Substitutions in a minibinder against FlgN

Target, the FlgN protein from Thermoactinomycetaceae: MVQITLADAIVLRNQIAKRIQELIADRNQVAYVTAPKGEKYDAPAQTVDELSGQLDRVRTQYLQLDYLIHQANVQHTIQWKDQLHSIVTAIELAKQMRGEISALKKFATSDKQSYRSDYGSDTMMITHAQFEPSTYKEKTLQISKQVNRLSSLIEAKNHEIKLHFPEATDYLADE

Starting design, a minibinder of 65 residues: SRFKRFIRKLREKHKNDPEVLDVLDFFEEEYDKLGASEETDKEMIHRVIVRMYQQFGDPQAYFLL

In silico complex, binder last:
Amino acid sequence: MVQITLADAIVLRNQIAKRIQELIADRNQVAYVTAPKGEKYDAPAQTVDELSGQLDRVRTQYLQLDYLIHQANVQHTIQWKDQLHSIVTAIELAKQMRGEISALKKFATSDKQSYRSDYGSDTMMITHAQFEPSTYKEKTLQISKQVNRLSSLIEAKNHEIKLHFPEATDYLADE
Amino acid sequence: SRFKRFIRKLREKHKNDPEVLDVLDFFEEEYDKLGASEETDKEMIHRVIVRMYQQFGDPQAYFLL
């Protein structure tokens, strides 16, 4: 019985995707032969149909593994700040926190007031920040620490979760 | 090393994405702490591939190996 970790499954799915691209390229290499008119030519070692059959099988394995990965991301949870989150939700939360870090970094580096002069006018324009920039440096640091902790919890969970994907051995054995 | 070549290719692919570059900096620092070896390269490449999917939704990092 073949069990792999969720972390291994994600890498294996990428390996299968690469195998799909290689099979597409192999099929393209044998799709046409050019020879002088009236002369014989050697048939390729593998036919288009044979490579298409291999491609169909590997694409099906991709779909099966991809489903198992998504299923695991929905079904398994981590605890964060006294709440349970699915892995898929925890990943989205980390993404939202990193997006917030980017926004708050821009606030932290803003001037409280900035000046701009207009053409053909004696009027100086002033842009007023509607927040205190100095408080956002600390806020950014705290959220960065939190998202690093959350990302570490997700990684630990990826290595704990096991998936049943028996066709992994058939794929790795098909050199 | 294989890890360093992989990271270089990934940096070029994402050269305009500072969030990705920050993550790659983190992994390069972690790699330097662990010391180069065939096993360390495999493990760290594995971690980066998983992180690229889970943080950025990018399953394509493996193609740069």

The site lay on the target's helices. It combined nonpolar residues, such as A7, I10, V11 and I91, with polar and charged ones, such as N14, K18, R98, S151, E155 and N158. The starting binder met it mainly through helix 3, the following loop and helix 4. All structures and outcomes here were computed rather than measured, so every effect on binding should be read as a prediction.

1. Scoring of R47E against the target placed its predicted binding below that of the running best, the starting design. In binder helix 3, R47 had formed a salt bridge with target E155, whereas the variant could not be placed with confidence. Setting one acid beside another probably turned attraction into repulsion. R47 stayed.

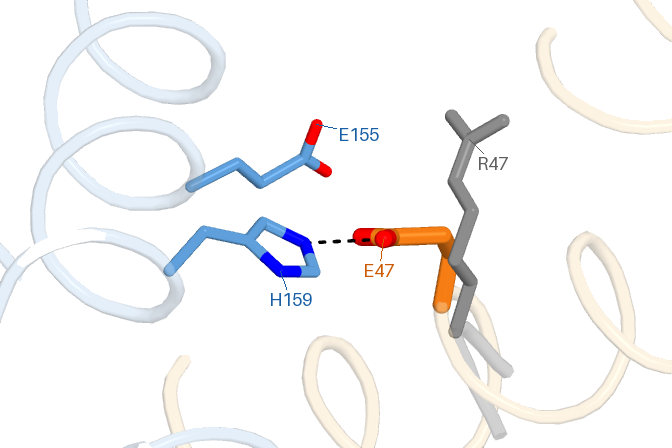
R47E near target E155 and H159, with the old side chain in gray, the new one in orange and target residues in blue. Here and below, any dashes link polar atoms that lie close in one sampled model; some don't hold up in repeat predictions, and the text doesn't count them.

2. V50L yielded a binder expected to grip the target less firmly than the running best. V50, in helix 3, had rested against target A7 and I10, and no reliable pose emerged with leucine. Both side chains are nonpolar, so the likely difficulty was leucine's greater size or different branching. Valine was kept.

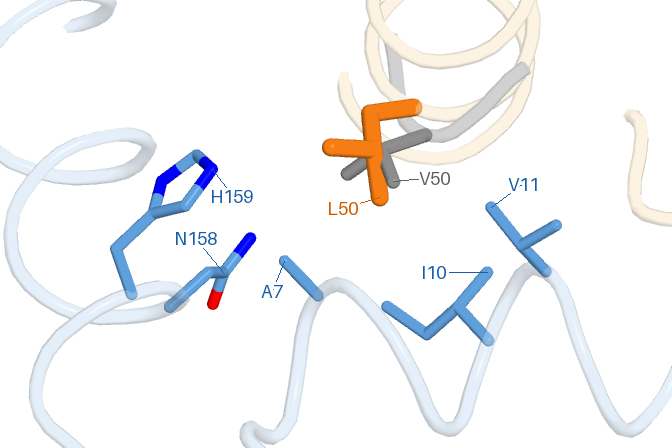
V50L with target A7, I10, V11, N158 and H159.

3. The P59D variant's predicted affinity was roughly maintained. In the binder's loop, the backbone of P59 had made a hydrogen bond to target N14. D59 only grazed N14 and the target's Y62, and binder E19 lost its hydrogen bond to target S102. These losses apparently cost little, but with no gain the substitution was set aside.

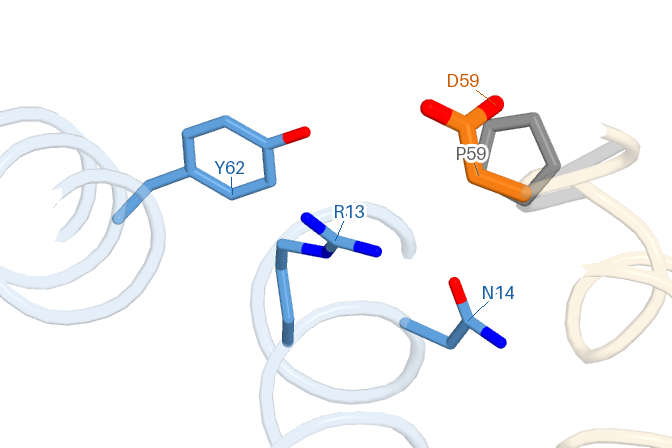
P59D with target R13, N14 and Y62.

4. Y62T ranked below the running best in predicted binding. The binder's Y62, in helix 4, had lain across target N14, Q15 and K18, while the variant's placement was uncertain. Threonine was probably too short to cover this surface, and its beta branch also suits helices poorly. Tyrosine remained.

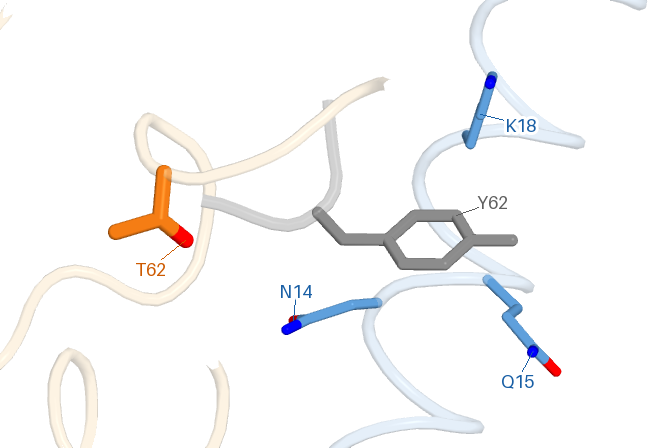
Y62T laid onto the earlier design's pose, with target N14, Q15 and K18.

5. I49F gave a binder predicted to hold the target less firmly than the running best. I49, in helix 3, had touched target V11, and phenylalanine left no dependable model of the complex. The rigid ring may have been too bulky for the gap between the helices. It was not adopted.

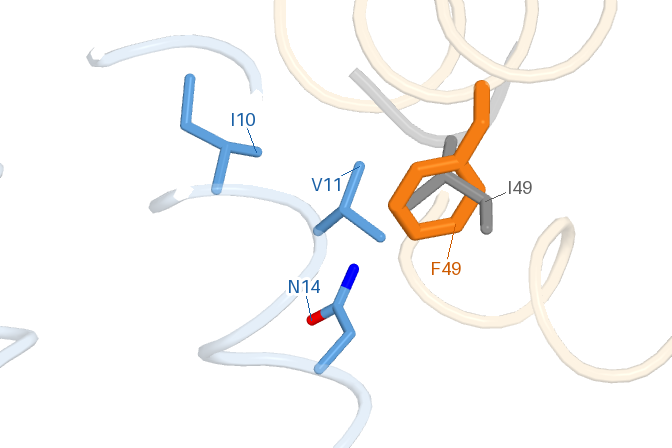
I49F beside target I10, V11 and N14.

6. The R51Q variant's computed affinity stayed about level with the running best, which was retained. In helix 3, R51 had formed a salt bridge with target E155 while lying near the like charge of target R98. Neutral glutamine may have removed an attraction and a repulsion together, though its pose was too uncertain to confirm this.

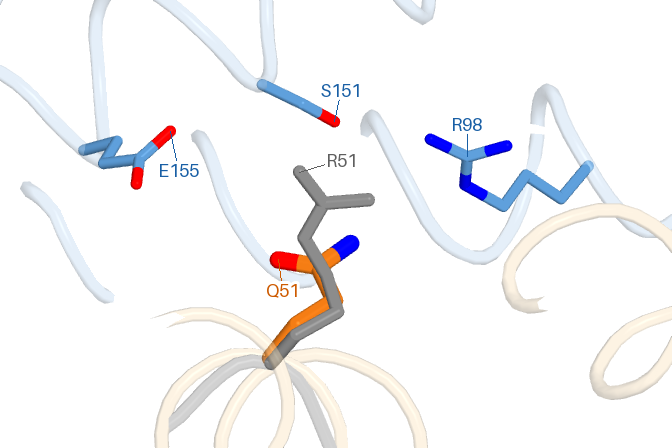
R51Q with target R98, S151 and E155.

7. Scoring put F63V below the running best in expected binding. In helix 4, F63 had covered target A17, K18 and Q21, but the valine variant had no convincing pose. A broad ring can lie along the hydrocarbon parts of lysine and glutamine, which valine probably could not reach. F63 was kept.

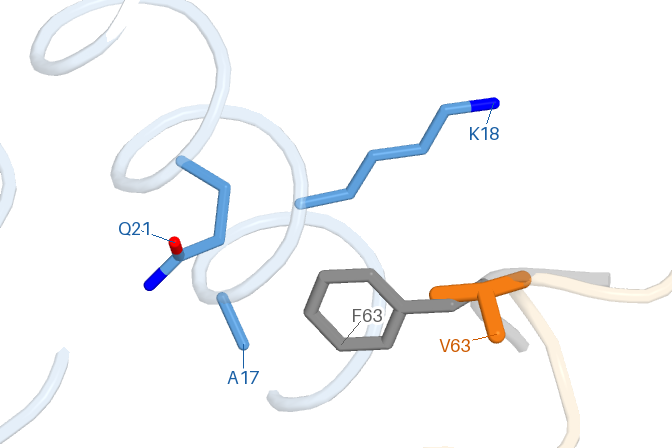
F63V beside target A17, K18 and Q21.

8. Q54N produced a binder with a weaker predicted grip than the running best. Q54, in helix 3, had packed against target I10 and I91 and hydrogen-bonded to target N158. The variant could not be reliably positioned. Asparagine keeps the amide but is one carbon shorter, which suggested that reach mattered. Glutamine stayed.

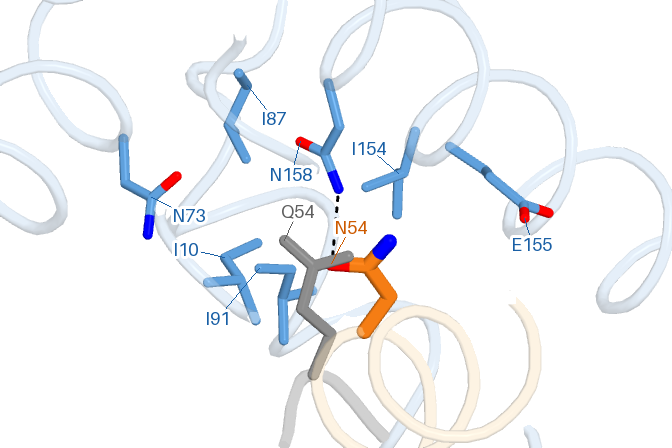
Q54N among target I10, N73, I91 and N158.

9. The Q55E variant's predicted affinity increased greatly. In helix 3, Q55 had simply leaned on target R98, whereas E55 formed a salt bridge with it and a hydrogen bond to target S151. Binder E19 and V23 also came against R98, and binder F26 reached target N148, while binder I49 lost touch with target V11. Glutamate added a negative charge with little change of shape, and pairing that charge with R98 probably drove the gain. This variant became the running best.

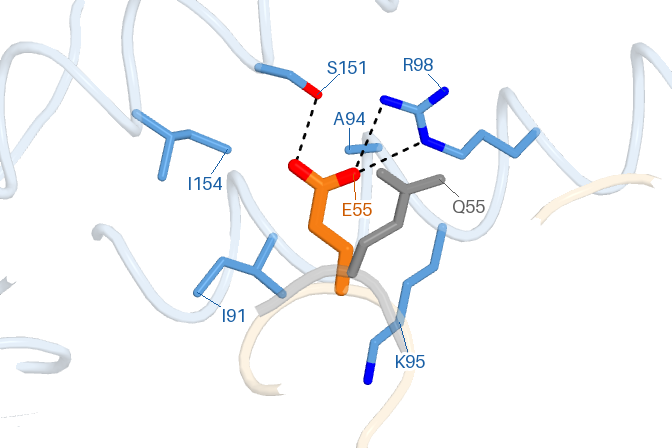
Q55E among target I91, K95, R98 and S151.

10. Scoring of E55V placed its predicted binding far below that of the new running best. Valine could supply neither the salt bridge to target R98 nor the hydrogen bond to target S151, and no trustworthy pose was found. Losing these polar links was the likely cause. E55 remained.

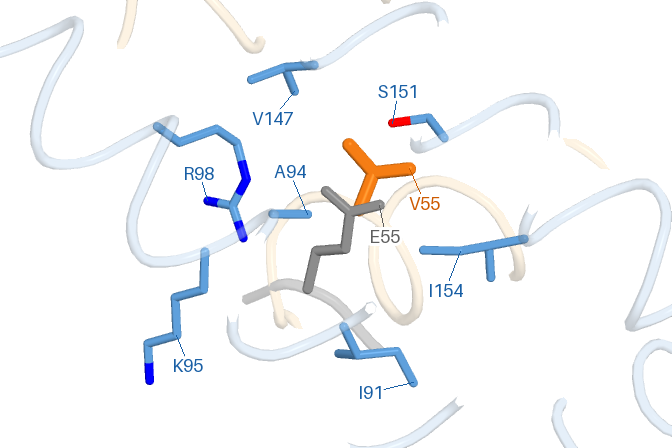
E55V among target I91, A94, R98 and S151.

11. R51F yielded a binder expected to grip less firmly than the running best. F51 rested on target S151 but gave up the salt bridge to target E155. Packing of binder F26 against target N148, and of binder R47 against E155, also disappeared. Removing the like charge near target R98 apparently did not repay these losses, and arginine stayed.

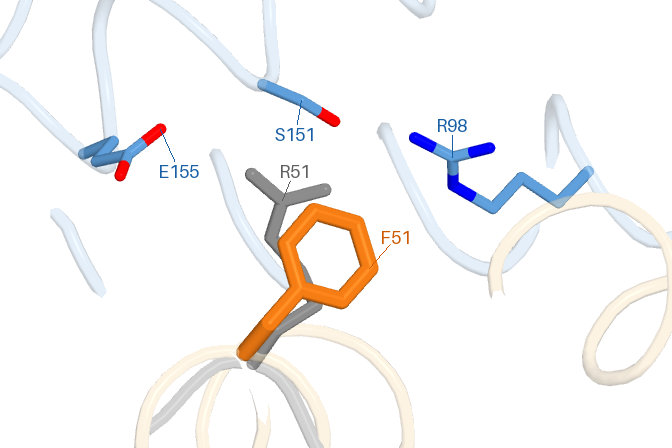
R51F with target R98, S151 and E155.

12. The R51K variant's modeled affinity fell below that of the running best. K51 hydrogen-bonded to the backbone and side chain of target S151 instead of bridging to target E155, and binder F26 left target N148. Positive charge alone seemed insufficient, perhaps because arginine's longer, forked side chain reached E155 better. R51 was retained.

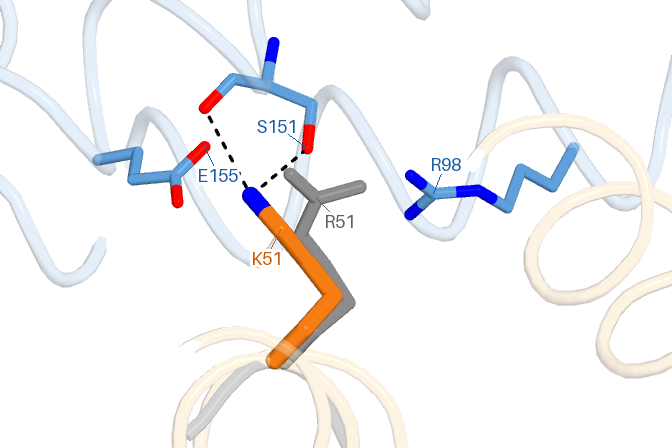
R51K with target R98, S151 and E155.

13. E55F scored below the running best in predicted binding. F55 lay against target K95, replacing the links to target R98 and S151, and the pose shifted. Binder P18 and E19 met target S102 and G99, respectively, and binder D22 traded its salt bridge with target K105 for a backbone hydrogen bond to R98. Binder E19 and R47 lost their packing against target R98 and E155. The new contacts seemingly could not replace the charge pairs, and E55 stayed.

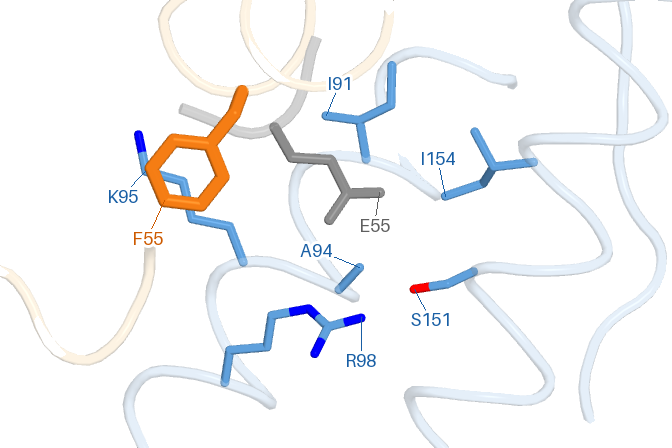
E55F among target I91, K95, R98 and S151.

14. Y62L gave a binder predicted to grip about as firmly as the running best, which was kept. Binder Y62 had covered target V11, N14, Q15 and K18. Leucine held only N14 and Q15, but binder P59 regained its backbone hydrogen bond to N14. Set beside the threonine result, this suggested that the ring was dispensable if the side chain had enough reach.

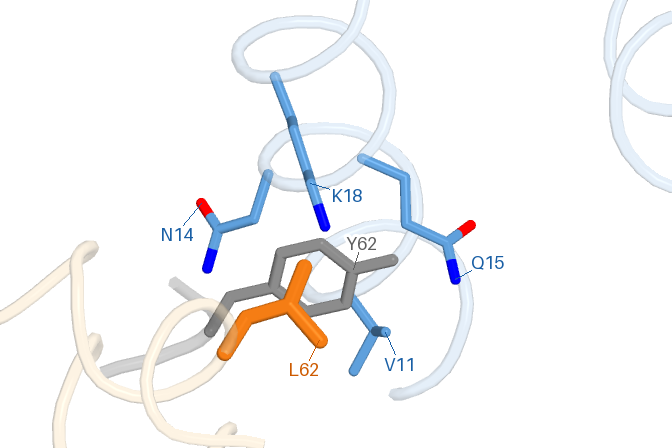
Y62L beside target V11, N14, Q15 and K18.

15. The Q54M variant's computed affinity decreased relative to the running best. Methionine preserved packing against target I10 and I91 but lost the hydrogen bond to target N158. Binder I49 regained target V11, while binder F26 and R47 lost their packing against target N148 and E155. Together with Q54N, this implied a need for both length and a polar tip. Q54 remained.

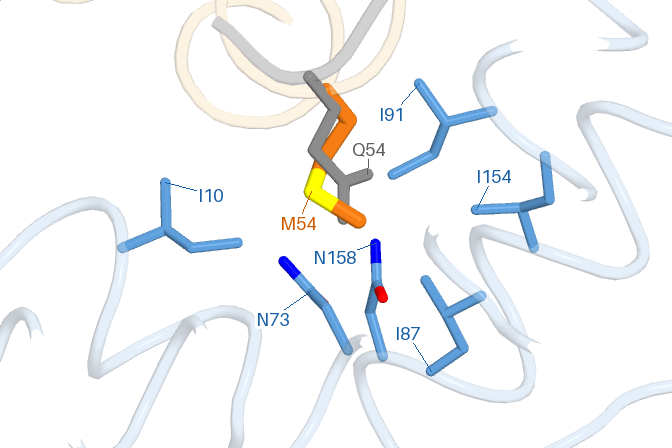
Q54M among target I10, N73, I91 and N158.

16. Scoring put E55K far below the running best in expected binding. Glutamate had engaged target R98 and S151, whereas the lysine variant could not be confidently placed. A positive charge here would probably be repelled by R98 and nearby target K95. The substitution was discarded.

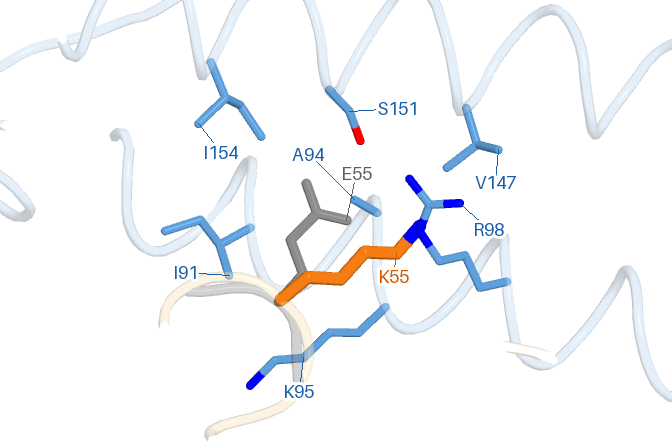
E55K laid onto the earlier design's pose, with target K95, R98 and S151.

17. P59D, now made in the presence of E55, yielded a binder predicted to grip far more firmly than the running best, and it was carried forward. P59 had only brushed target N14 in this background, whereas the backbone of D59 hydrogen-bonded to it. Binder Q54 gained a hydrogen bond to target N73, while binder V23, F26 and R47 lost packing against target R98, N148 and E155, respectively. Removing proline's ring may have let the loop settle better. Since the same substitution was neutral in trial 3, the benefit appeared to depend on E55, though the contacts did not fully explain its size.

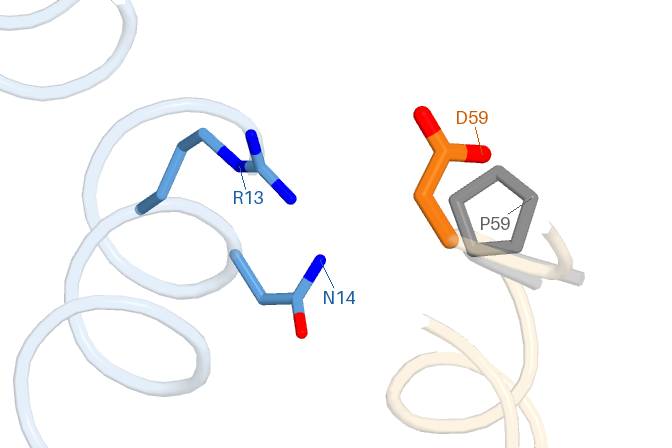
P59D with target R13 and N14.

The best design overall carried Q55E and P59D. Its predicted binding was far better than the starting design's, and its interface was modeled with confidence.

Final sequence: SRFKRFIRKLREKHKNDPEVLDVLDFFEEEYDKLGASEETDKEMIHRVIVRMYQEFGDDQAYFLL

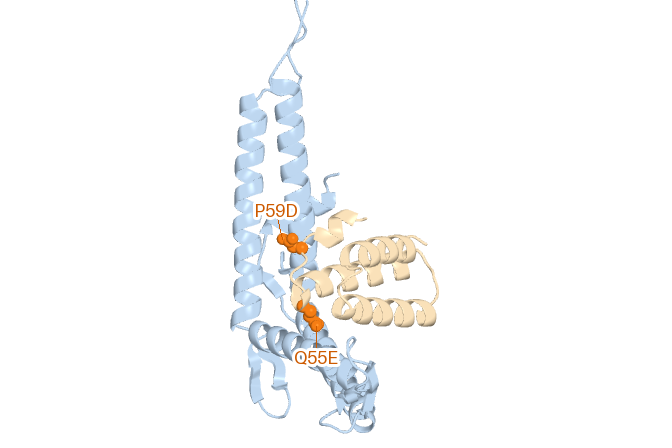
The whole final complex, with the target in pale blue, the binder in pale orange and the side chains changed by Q55E and P59D as orange spheres.

The predictions favored a binder whose helix 3 matched the target's charges: glutamate at 55 for target R98 and S151, and arginines at 47 and 51 for target E155. They also favored glutamine at 54, long enough to pack against target I10 and I91 while hydrogen-bonding to N73 and N158. Along the target's A7, I10 and V11, valine at 50 and isoleucine at 49 fared better than the larger residues tried. Binder H46 and Y53 also lined this stretch but were never varied.

Beyond helix 3, the predictions favored aspartate at 59 when E55 was present, tyrosine or leucine at 62 against target N14 and Q15, and phenylalanine at 63 against target K18. They argued against nonpolar or positive residues at 55, an acid at 47, lysine or phenylalanine at 51, a shorter or nonpolar side chain at 54, and small branched residues at 62 and 63.